# Editing a helical minibinder against an archaeal DUF3368 protein

The most distinctive residue of this site was a tyrosine on one of the target's helices, with a broad ring for nonpolar contact and a hydroxyl for hydrogen bonding. The target was a DUF3368 domain-containing protein from unclassified Candidatus Bathyarchaeota, possibly just one domain of it. All structures and binding outcomes here came from computation, and none was measured.

Target sequence: MIAIPDMQIMILLLKQNQLQLLRLTYDKIIIPTSYISEFSGAKLDTPLLEGWLEIFDPDFEHLMHVDQAESKTGIKLSVSEEACLALALQNKAIVLTEDRENHTVAKLLNLEIEGISQIIIRACKSNKISKETSIKLLREIHNSIAPIITSYINIEEQLVKSL

Starting binder, 72 residues: MSLLDKLIELLKNPSASDEEAMEEFDKLAQELAEEEAKKASEEDAEYIKEVYYDYLRTLVKLYLESLKEKRQ

Here is the predicted structure of the unmutated complex.
Amino acid sequence: MIAIPDMQIMILLLKQNQLQLLRLTYDKIIIPTSYISEFSGAKLDTPLLEGWLEIFDPDFEHLMHVDQAESKTGIKLSVSEEACLALALQNKAIVLTEDRENHTVAKLLNLEIEGISQIIIRACKSNKISKETSIKLLREIHNSIAPIITSYINIEEQLVKSL
Amino acid sequence: MSLLDKLIELLKNPSASDEEAMEEFDKLAQELAEEEAKKASEEDAEYIKEVYYDYLRTLVKLYLESLKEKRQ
């Protein structure tokens, strides 16, 4: 199972020292080359050396599909966001995003989309993190950011307890 | 009893078939998404409804997958 995190997910996980959630949850993470300039230095060196993070750029065909979806929605994504969605098309991968515009364009492209809560819940379901750790992380995410989906923390906790 | 409480109770006692379970969750997820959309501005309401429905649907799929693995 391949996932492509957008820039906001990468920033959030790095700030929380939780980039390992991606390793624990998905088989491979792919990011476009443009992310390197934003996260230069040691922050990505270890994931790249361990092989679960890969740098890859999308081909022109898939970038054109994203451009067409942008035209239909009237949304203009950044170069990095375009590359993220094009990689997801090319690899039949899950897009990781909490951004409204990325979500809207990705939905038009019929891409699978997951947010931070799904990452945590998948890791818990796979027994990679404990139920107690999962609930703590879910609460921290809901307290520290205002994602579109903040009102369902009770469902998330009940689901984790039932796993 | 709130719609959220109904969804939680349904998670505890899902229907025997996946098709029936998904239909029950779909109805409640749509109702919950509509409630959240009412809190948003008129111009954002359709987007909020779509995002909340997709989110809830994904959570239910993860839960049903977990139940099948435990039954094996």

That tyrosine was the target's Tyr152. Every edit was made in the binder, and each candidate was compared with the template, meaning the best design up to that point.

## Alanine in place of Leu32

The first candidate put alanine in place of Leu32, and predicted binding held about level. The edit removed most of a nonpolar side chain from the binder's second helix. Neither this candidate nor the starting design could be placed reliably on the target, so there were no contacts to interpret. The template kept Leu32.

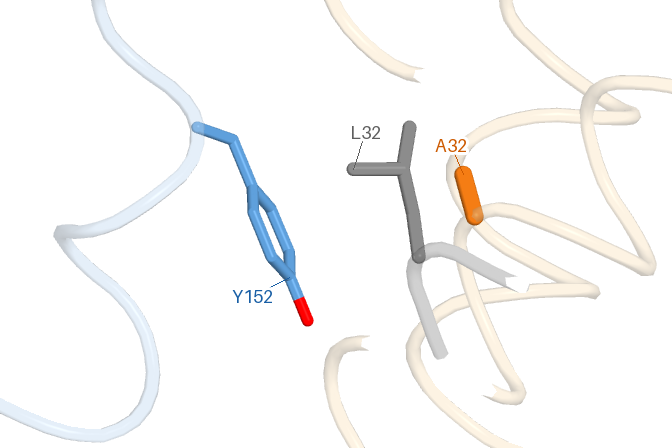
Alanine in place of Leu32 near the target's Tyr152, with the old side chain in gray, the new one in orange and target residues in blue. Dashes in these pictures mark polar contacts in a single prediction; only those that persist from model to model count as bonds in the text.

## Threonine in place of Tyr63, tryptophan in place of Glu65

With threonine in place of Tyr63 and tryptophan in place of Glu65, predicted binding was judged worse than the template's. The third helix lost a ring at one position and traded a charge for a bulky ring at another. Its placement remained uncertain, so contacts could not explain the decline or assign it to either edit. Both were dropped.

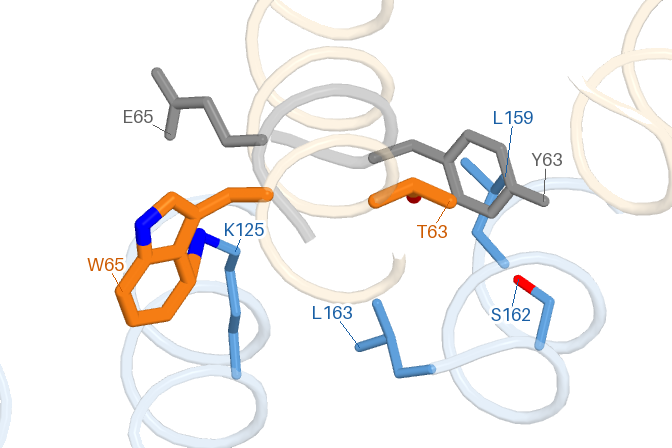
Threonine in place of Tyr63 and tryptophan in place of Glu65, with the target's Lys125, Leu159, Ser162 and Leu163.

## Arginine in place of Lys12, leucine in place of Tyr55

Arginine in place of Lys12, together with leucine in place of Tyr55, had a roughly neutral influence on predicted binding. Arg12, in the first helix, grazed the target's Ser162, while Leu55, in the third, lay against the target's Gln118 and Glu156. The template offered no dependable contacts for comparison, and neither edit was kept.

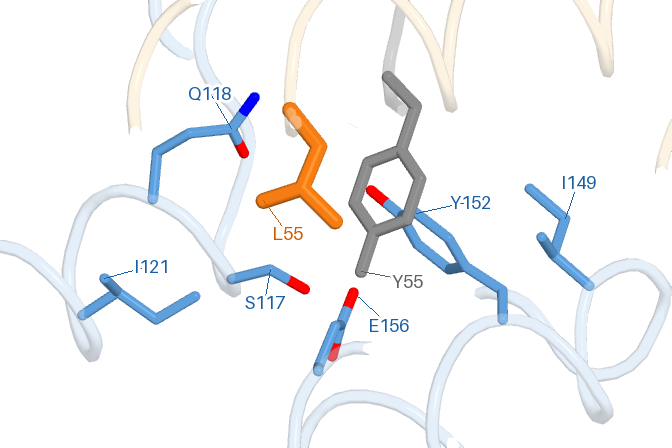
Leucine in place of Tyr55, with target residues including Gln118, Tyr152 and Glu156.

## Methionine in place of Leu4

For methionine in place of Leu4, the prediction was essentially no change in affinity. A branched nonpolar side chain in the first helix became a more flexible one, and the binder still had no settled position on the target. Leu4 stayed.

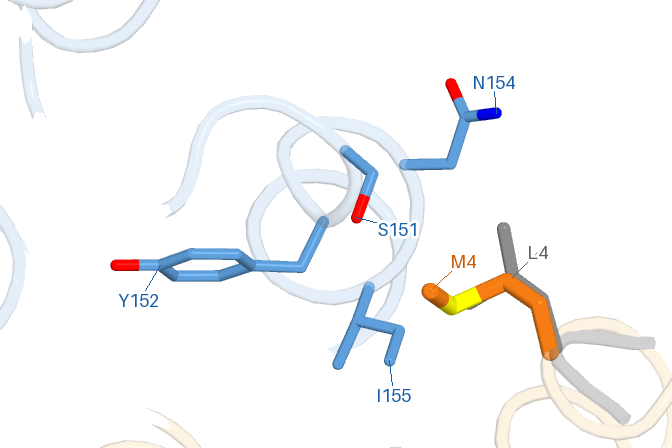
Methionine in place of Leu4, with the target's Ser151, Tyr152, Asn154 and Ile155.

## Isoleucine in place of Leu62

With isoleucine in place of Leu62, predicted affinity came out far ahead of the template's. The binder now had a credible placement, with Ile62 on its third helix resting against the target's Gln118, Ile121, Arg122 and Lys125.

Three of those residues have polar tips, but their carbon stems can form a nonpolar surface alongside Ile121. Isoleucine branches closer to the backbone than leucine does, and that shape may have suited the surface better, although there were no reliable Leu62 contacts to check this against. This candidate became the template.

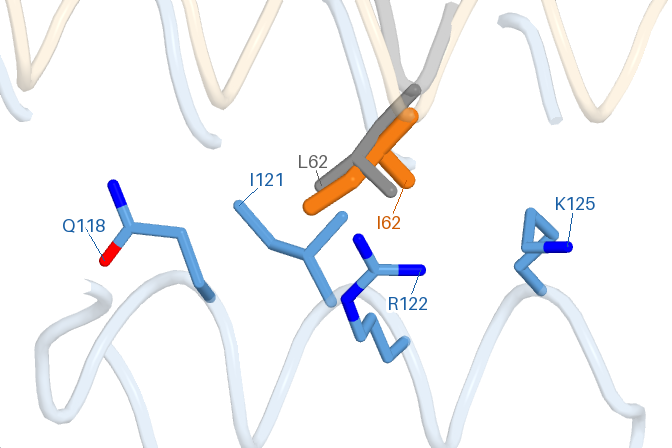
Isoleucine in place of Leu62, with the target's Gln118, Ile121, Arg122 and Lys125.

## Proline in place of Asp54

Proline in place of Asp54 was a loss for predicted binding. From the third helix, Asp54 had lain against the target's His103 and Lys107, hydrogen-bonding to the histidine and forming a salt bridge with the lysine. Pro54 kept only a nonbonded contact with His103. The binder also shifted, and its first helix lost contacts with the target's Tyr152, Ile155 and Gln158.

Proline has no charge and lacks the backbone NH that a helix relies on, so both lost polar bonds and helix distortion were plausible causes. Asp54 stayed.

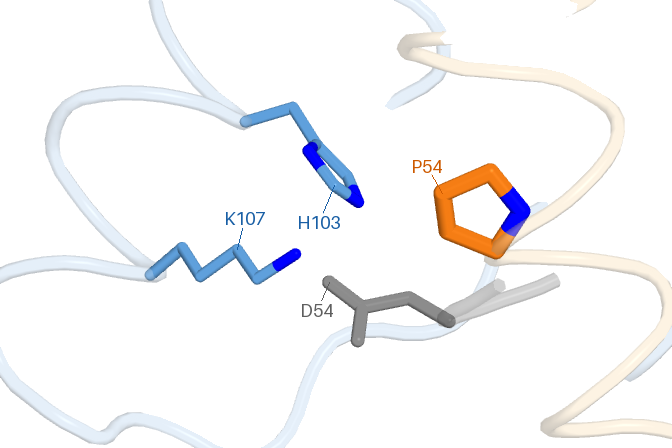
Proline in place of Asp54, with the target's His103 and Lys107.

## Isoleucine in place of Leu11, histidine in place of Tyr55

Next came isoleucine in place of Leu11 with histidine in place of Tyr55, and predicted binding improved greatly. In the first helix, Leu11 had touched the target's Gln158 and Leu159, whereas Ile11 touched only Gln158 in this model.

Tyr55 had contacted the target's Ile149, Tyr152 and Glu156, with a hydrogen bond to Glu156. His55 kept that bond, sat against Ile148 and Tyr152, and added a hydrogen bond from its backbone to the target's Gln118. Elsewhere, the binder's Leu59 reached the target's Glu156, and the binder's Lys61 no longer sat close to the like-charged target Arg122.

A smaller polar ring may have let the helix seat better, but this candidate could not divide the credit between its edits. Both went into the template.

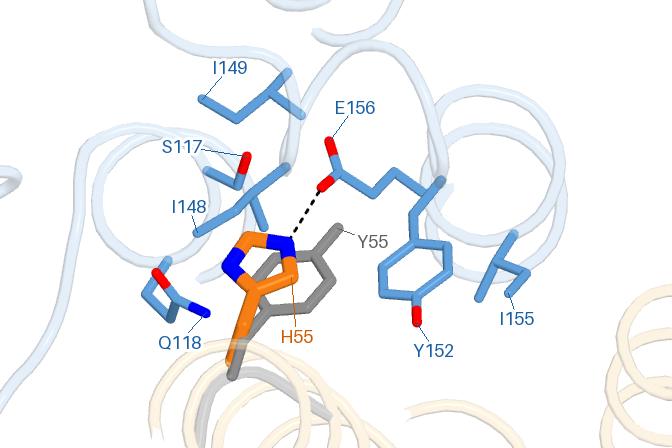
Histidine in place of Tyr55, with target residues including Gln118, Ile148, Tyr152 and Glu156.

## Valine in place of Ile11

The candidate with valine in place of Ile11 was judged far worse than the template in predicted binding. Val11 touched the target's Leu159 instead of Gln158, and along the same helix the binder's Leu4 lost the target's Tyr152. New contacts between the third helix and the target's Ile149 did not compensate. Valine keeps isoleucine's branching but is one carbon shorter, which suggested that reach mattered here. Ile11 stayed.

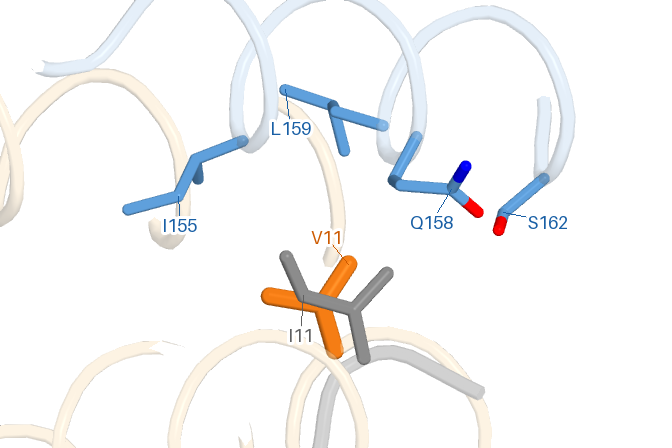
Valine in place of Ile11, with the target's Ile155, Gln158, Leu159 and Ser162.

## Asparagine in place of Leu7, tyrosine in place of Lys70

Asparagine in place of Leu7, combined with tyrosine in place of Lys70, strongly disfavored binding in the prediction. Asn7 still met the target's Ile155, but offered a polar amide to a nonpolar side chain. Near the end of the third helix, Lys70 had hydrogen-bonded to the backbone of the target's Ser162 and Leu163, while Tyr70 made no lasting contact. Either edit could have been costly, and both were discarded.

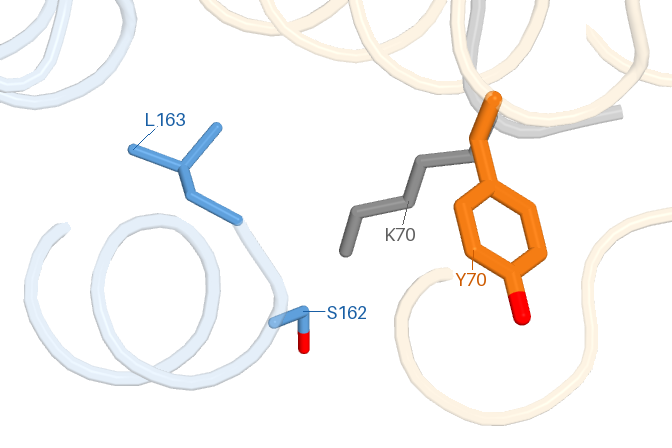
Tyrosine in place of Lys70, with the target's Ser162 and Leu163.

## Methionine in place of Asp44, lysine in place of Tyr52

For methionine in place of Asp44 with lysine in place of Tyr52, the predicted outcome was a gain of affinity. Both positions lay in the third helix. Asp44 had formed a salt bridge with the target's Arg100, whereas Met44 leaned on the target's Pro147, a natural partner for a flexible nonpolar chain. Tyr52 had touched the target's Ile148 and Tyr152, and Lys52 kept only Tyr152.

The binder's second helix also gained contacts, with Leu32 meeting the target's Tyr152 and Glu36 meeting its Ile149. Better packing around this loop and ring may have outweighed the lost salt bridge, though neither edit was tested alone. Both were carried forward.

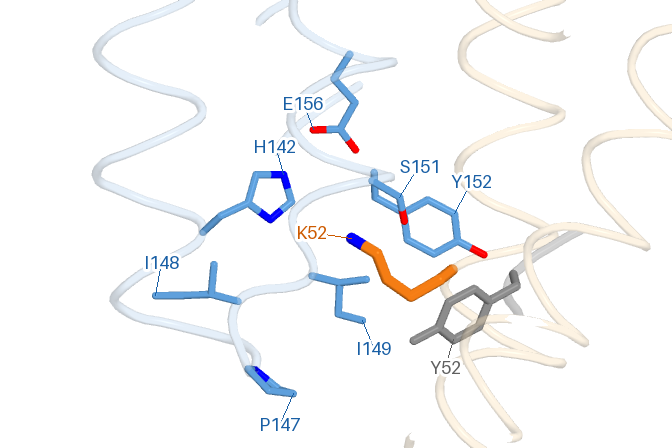
Lysine in place of Tyr52, with target residues including Pro147, Ile148, Ile149 and Tyr152.

## Leucine in place of Ile8, histidine in place of Ser66

With leucine in place of Ile8 and histidine in place of Ser66, predicted affinity came out about even. Leu8, in the first helix, kept its contact with the target's Gln158 and added Ile155. His66, in the third, kept the target's Lys125 and added Leu163, but the binder's Lys70 lost its hydrogen bond to the Leu163 backbone. Gains and losses may have cancelled, and the template was unchanged.

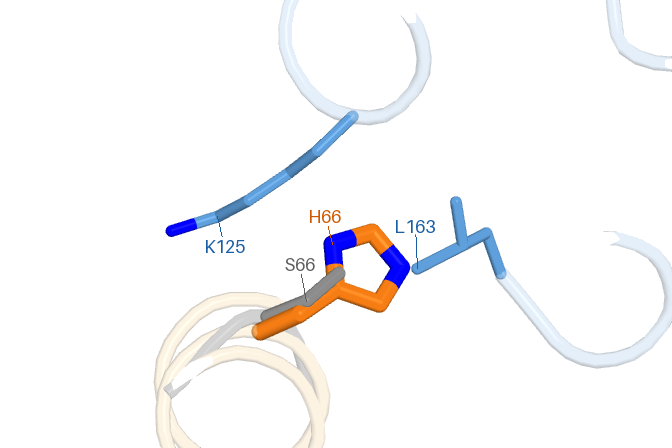
Histidine in place of Ser66 in the paired candidate, with the target's Lys125 and Leu163.

## Histidine in place of Ser66 alone

On its own, histidine in place of Ser66 was close to binding-neutral in the prediction. The ring again reached the target's Leu163 as well as Lys125, and the binder's Lys70 again lost its bond to Leu163. Since the result matched the paired candidate's, the edit at position 8 had probably mattered little too. Ser66 stayed.

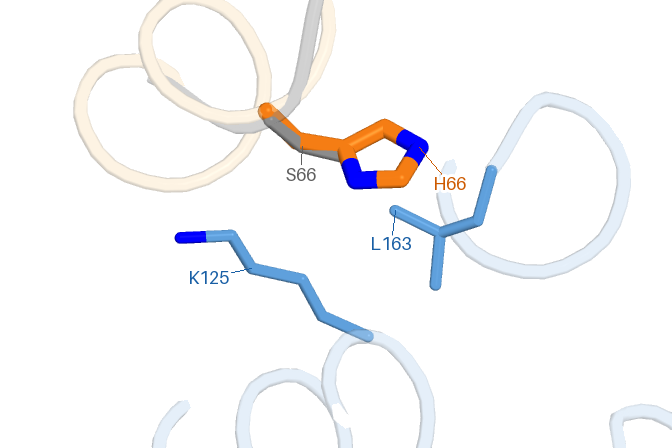
Histidine in place of Ser66 as a single edit, with the target's Lys125 and Leu163.

## Isoleucine in place of Leu7

When isoleucine went in place of Leu7, predicted binding held roughly steady. Both side chains rested against the target's Ile155, so this spot appeared to accept either branching pattern in a nonpolar residue of this size. The template kept Leu7.

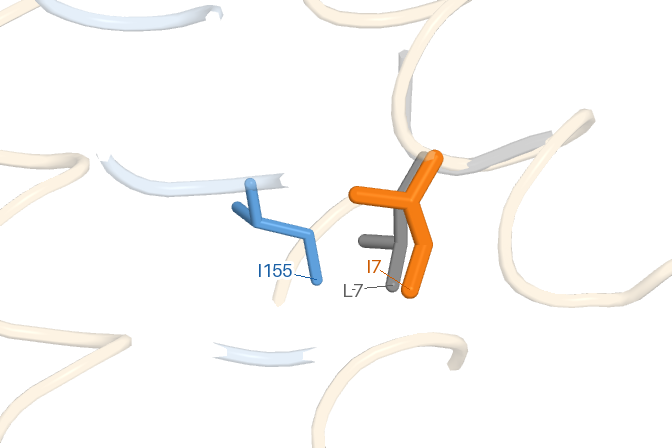
Isoleucine in place of Leu7, with the target's Ile155.

## Leucine in place of Ile11

Leucine in place of Ile11 restored the starting residue, and its predicted binding was judged worse than the template's. In this background both side chains touched the target's Gln158 and Leu159, so the contacts did not explain the difference.

The reversal did show that Ile11 was favored in its own right. Together with the valine result, it suggested that the position needed both isoleucine's length and its branch near the backbone. Ile11 was retained.

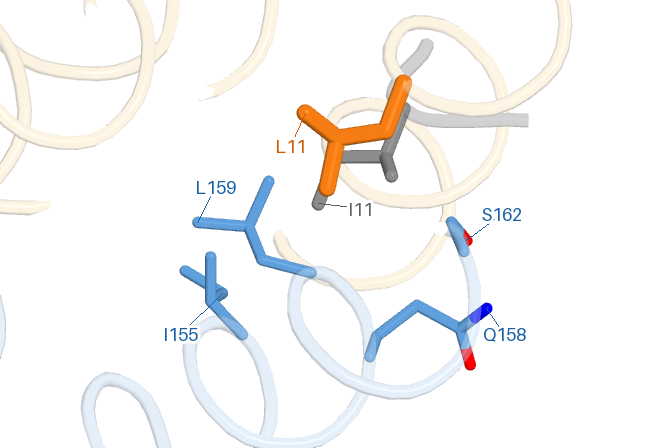
Leucine in place of Ile11, with the target's Ile155, Gln158, Leu159 and Ser162.

## Phenylalanine in place of Tyr63

Phenylalanine in place of Tyr63 had little influence on predicted binding. Either ring lay against the target's Leu159, Ser162 and Leu163, a largely nonpolar patch, so the hydroxyl seemed dispensable. Tyr63 stayed.

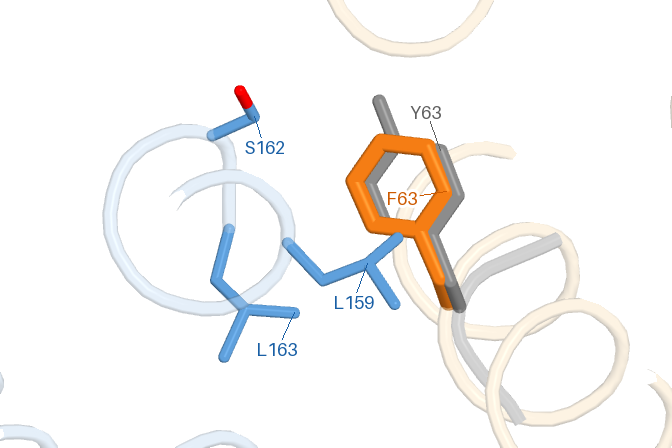
Phenylalanine in place of Tyr63, with the target's Leu159, Ser162 and Leu163.

## Isoleucine in place of Ala33, tyrosine in place of Val51

For isoleucine in place of Ala33 with tyrosine in place of Val51, the prediction was a large loss of affinity. Ala33, in the second helix, had only brushed the target's Tyr152, and Ile33 made fuller contact. Val51, in the third, had sat against the target's Arg100 and His103. Tyr51 kept His103, left Arg100 and hydrogen-bonded to the side chain and backbone of the target's Glu98.

However, the binder's Leu32 and Glu36 lost their packing with the target's Tyr152, and its Ile11 lost the target's Gln158. The added bulk may have displaced established contacts, though the two edits could not be separated. Neither was kept.

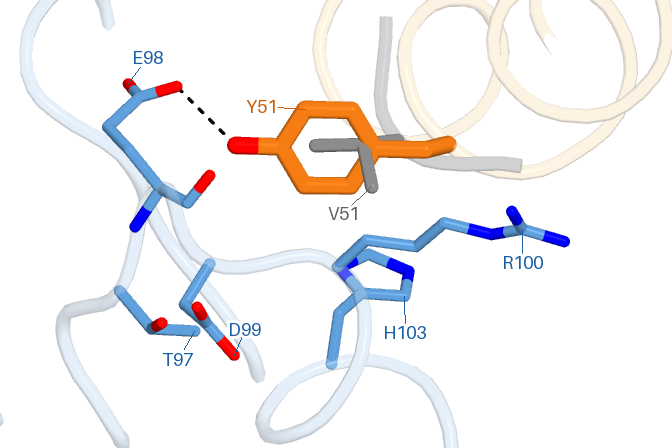
Tyrosine in place of Val51, with target residues including Glu98, Arg100 and His103.

## What the predictions favored

The best design overall carried Ile11, Met44, Lys52, His55 and Ile62. It was predicted to bind far better than the start, and its modelled interface was well defined.

Final binder: MSLLDKLIELIKNPSASDEEAMEEFDKLAQELAEEEAKKASEEMAEYIKEVKYDHLRTLVKIYLESLKEKRQ

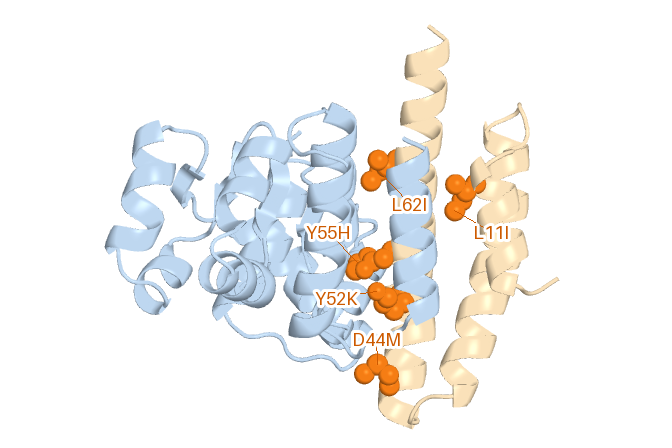
The whole final complex, with the target in pale blue, the binder in pale orange and the side chains that differ from the start as orange spheres.

The predictions favored a binder led by its third helix and supported by the first. The clearest preferences were for isoleucine at binder position 62, against the target's Gln118 and Arg122, and at position 11, against the target's Gln158 and Leu159. Leucine fared worse at both, and valine far worse at 11.

The binder's Leu59 covered the target's surface from Ser117 and Ile121 across to Leu159, while its Leu32, Ile48, Lys52 and Leu56 gathered around the target's Tyr152. Of these, only Lys52 arrived in an improving candidate, and like Met44 and His55 it was supported only as part of a pair. Position 7 accepted leucine or isoleucine against the target's Ile155, and position 63 accepted tyrosine or phenylalanine.

In the polar parts of the site, the model matched binder acids to target bases: Glu50 with Arg100, Asp54 with Lys107 and Glu69 with Lys125. The predictions argued against proline at 54 and, less specifically, against three paired changes: Thr63 with Trp65, Asn7 with Tyr70, and Ile33 with Tyr51. Overall, they favored closely fitted side chains over larger ones that simply touched more of the target.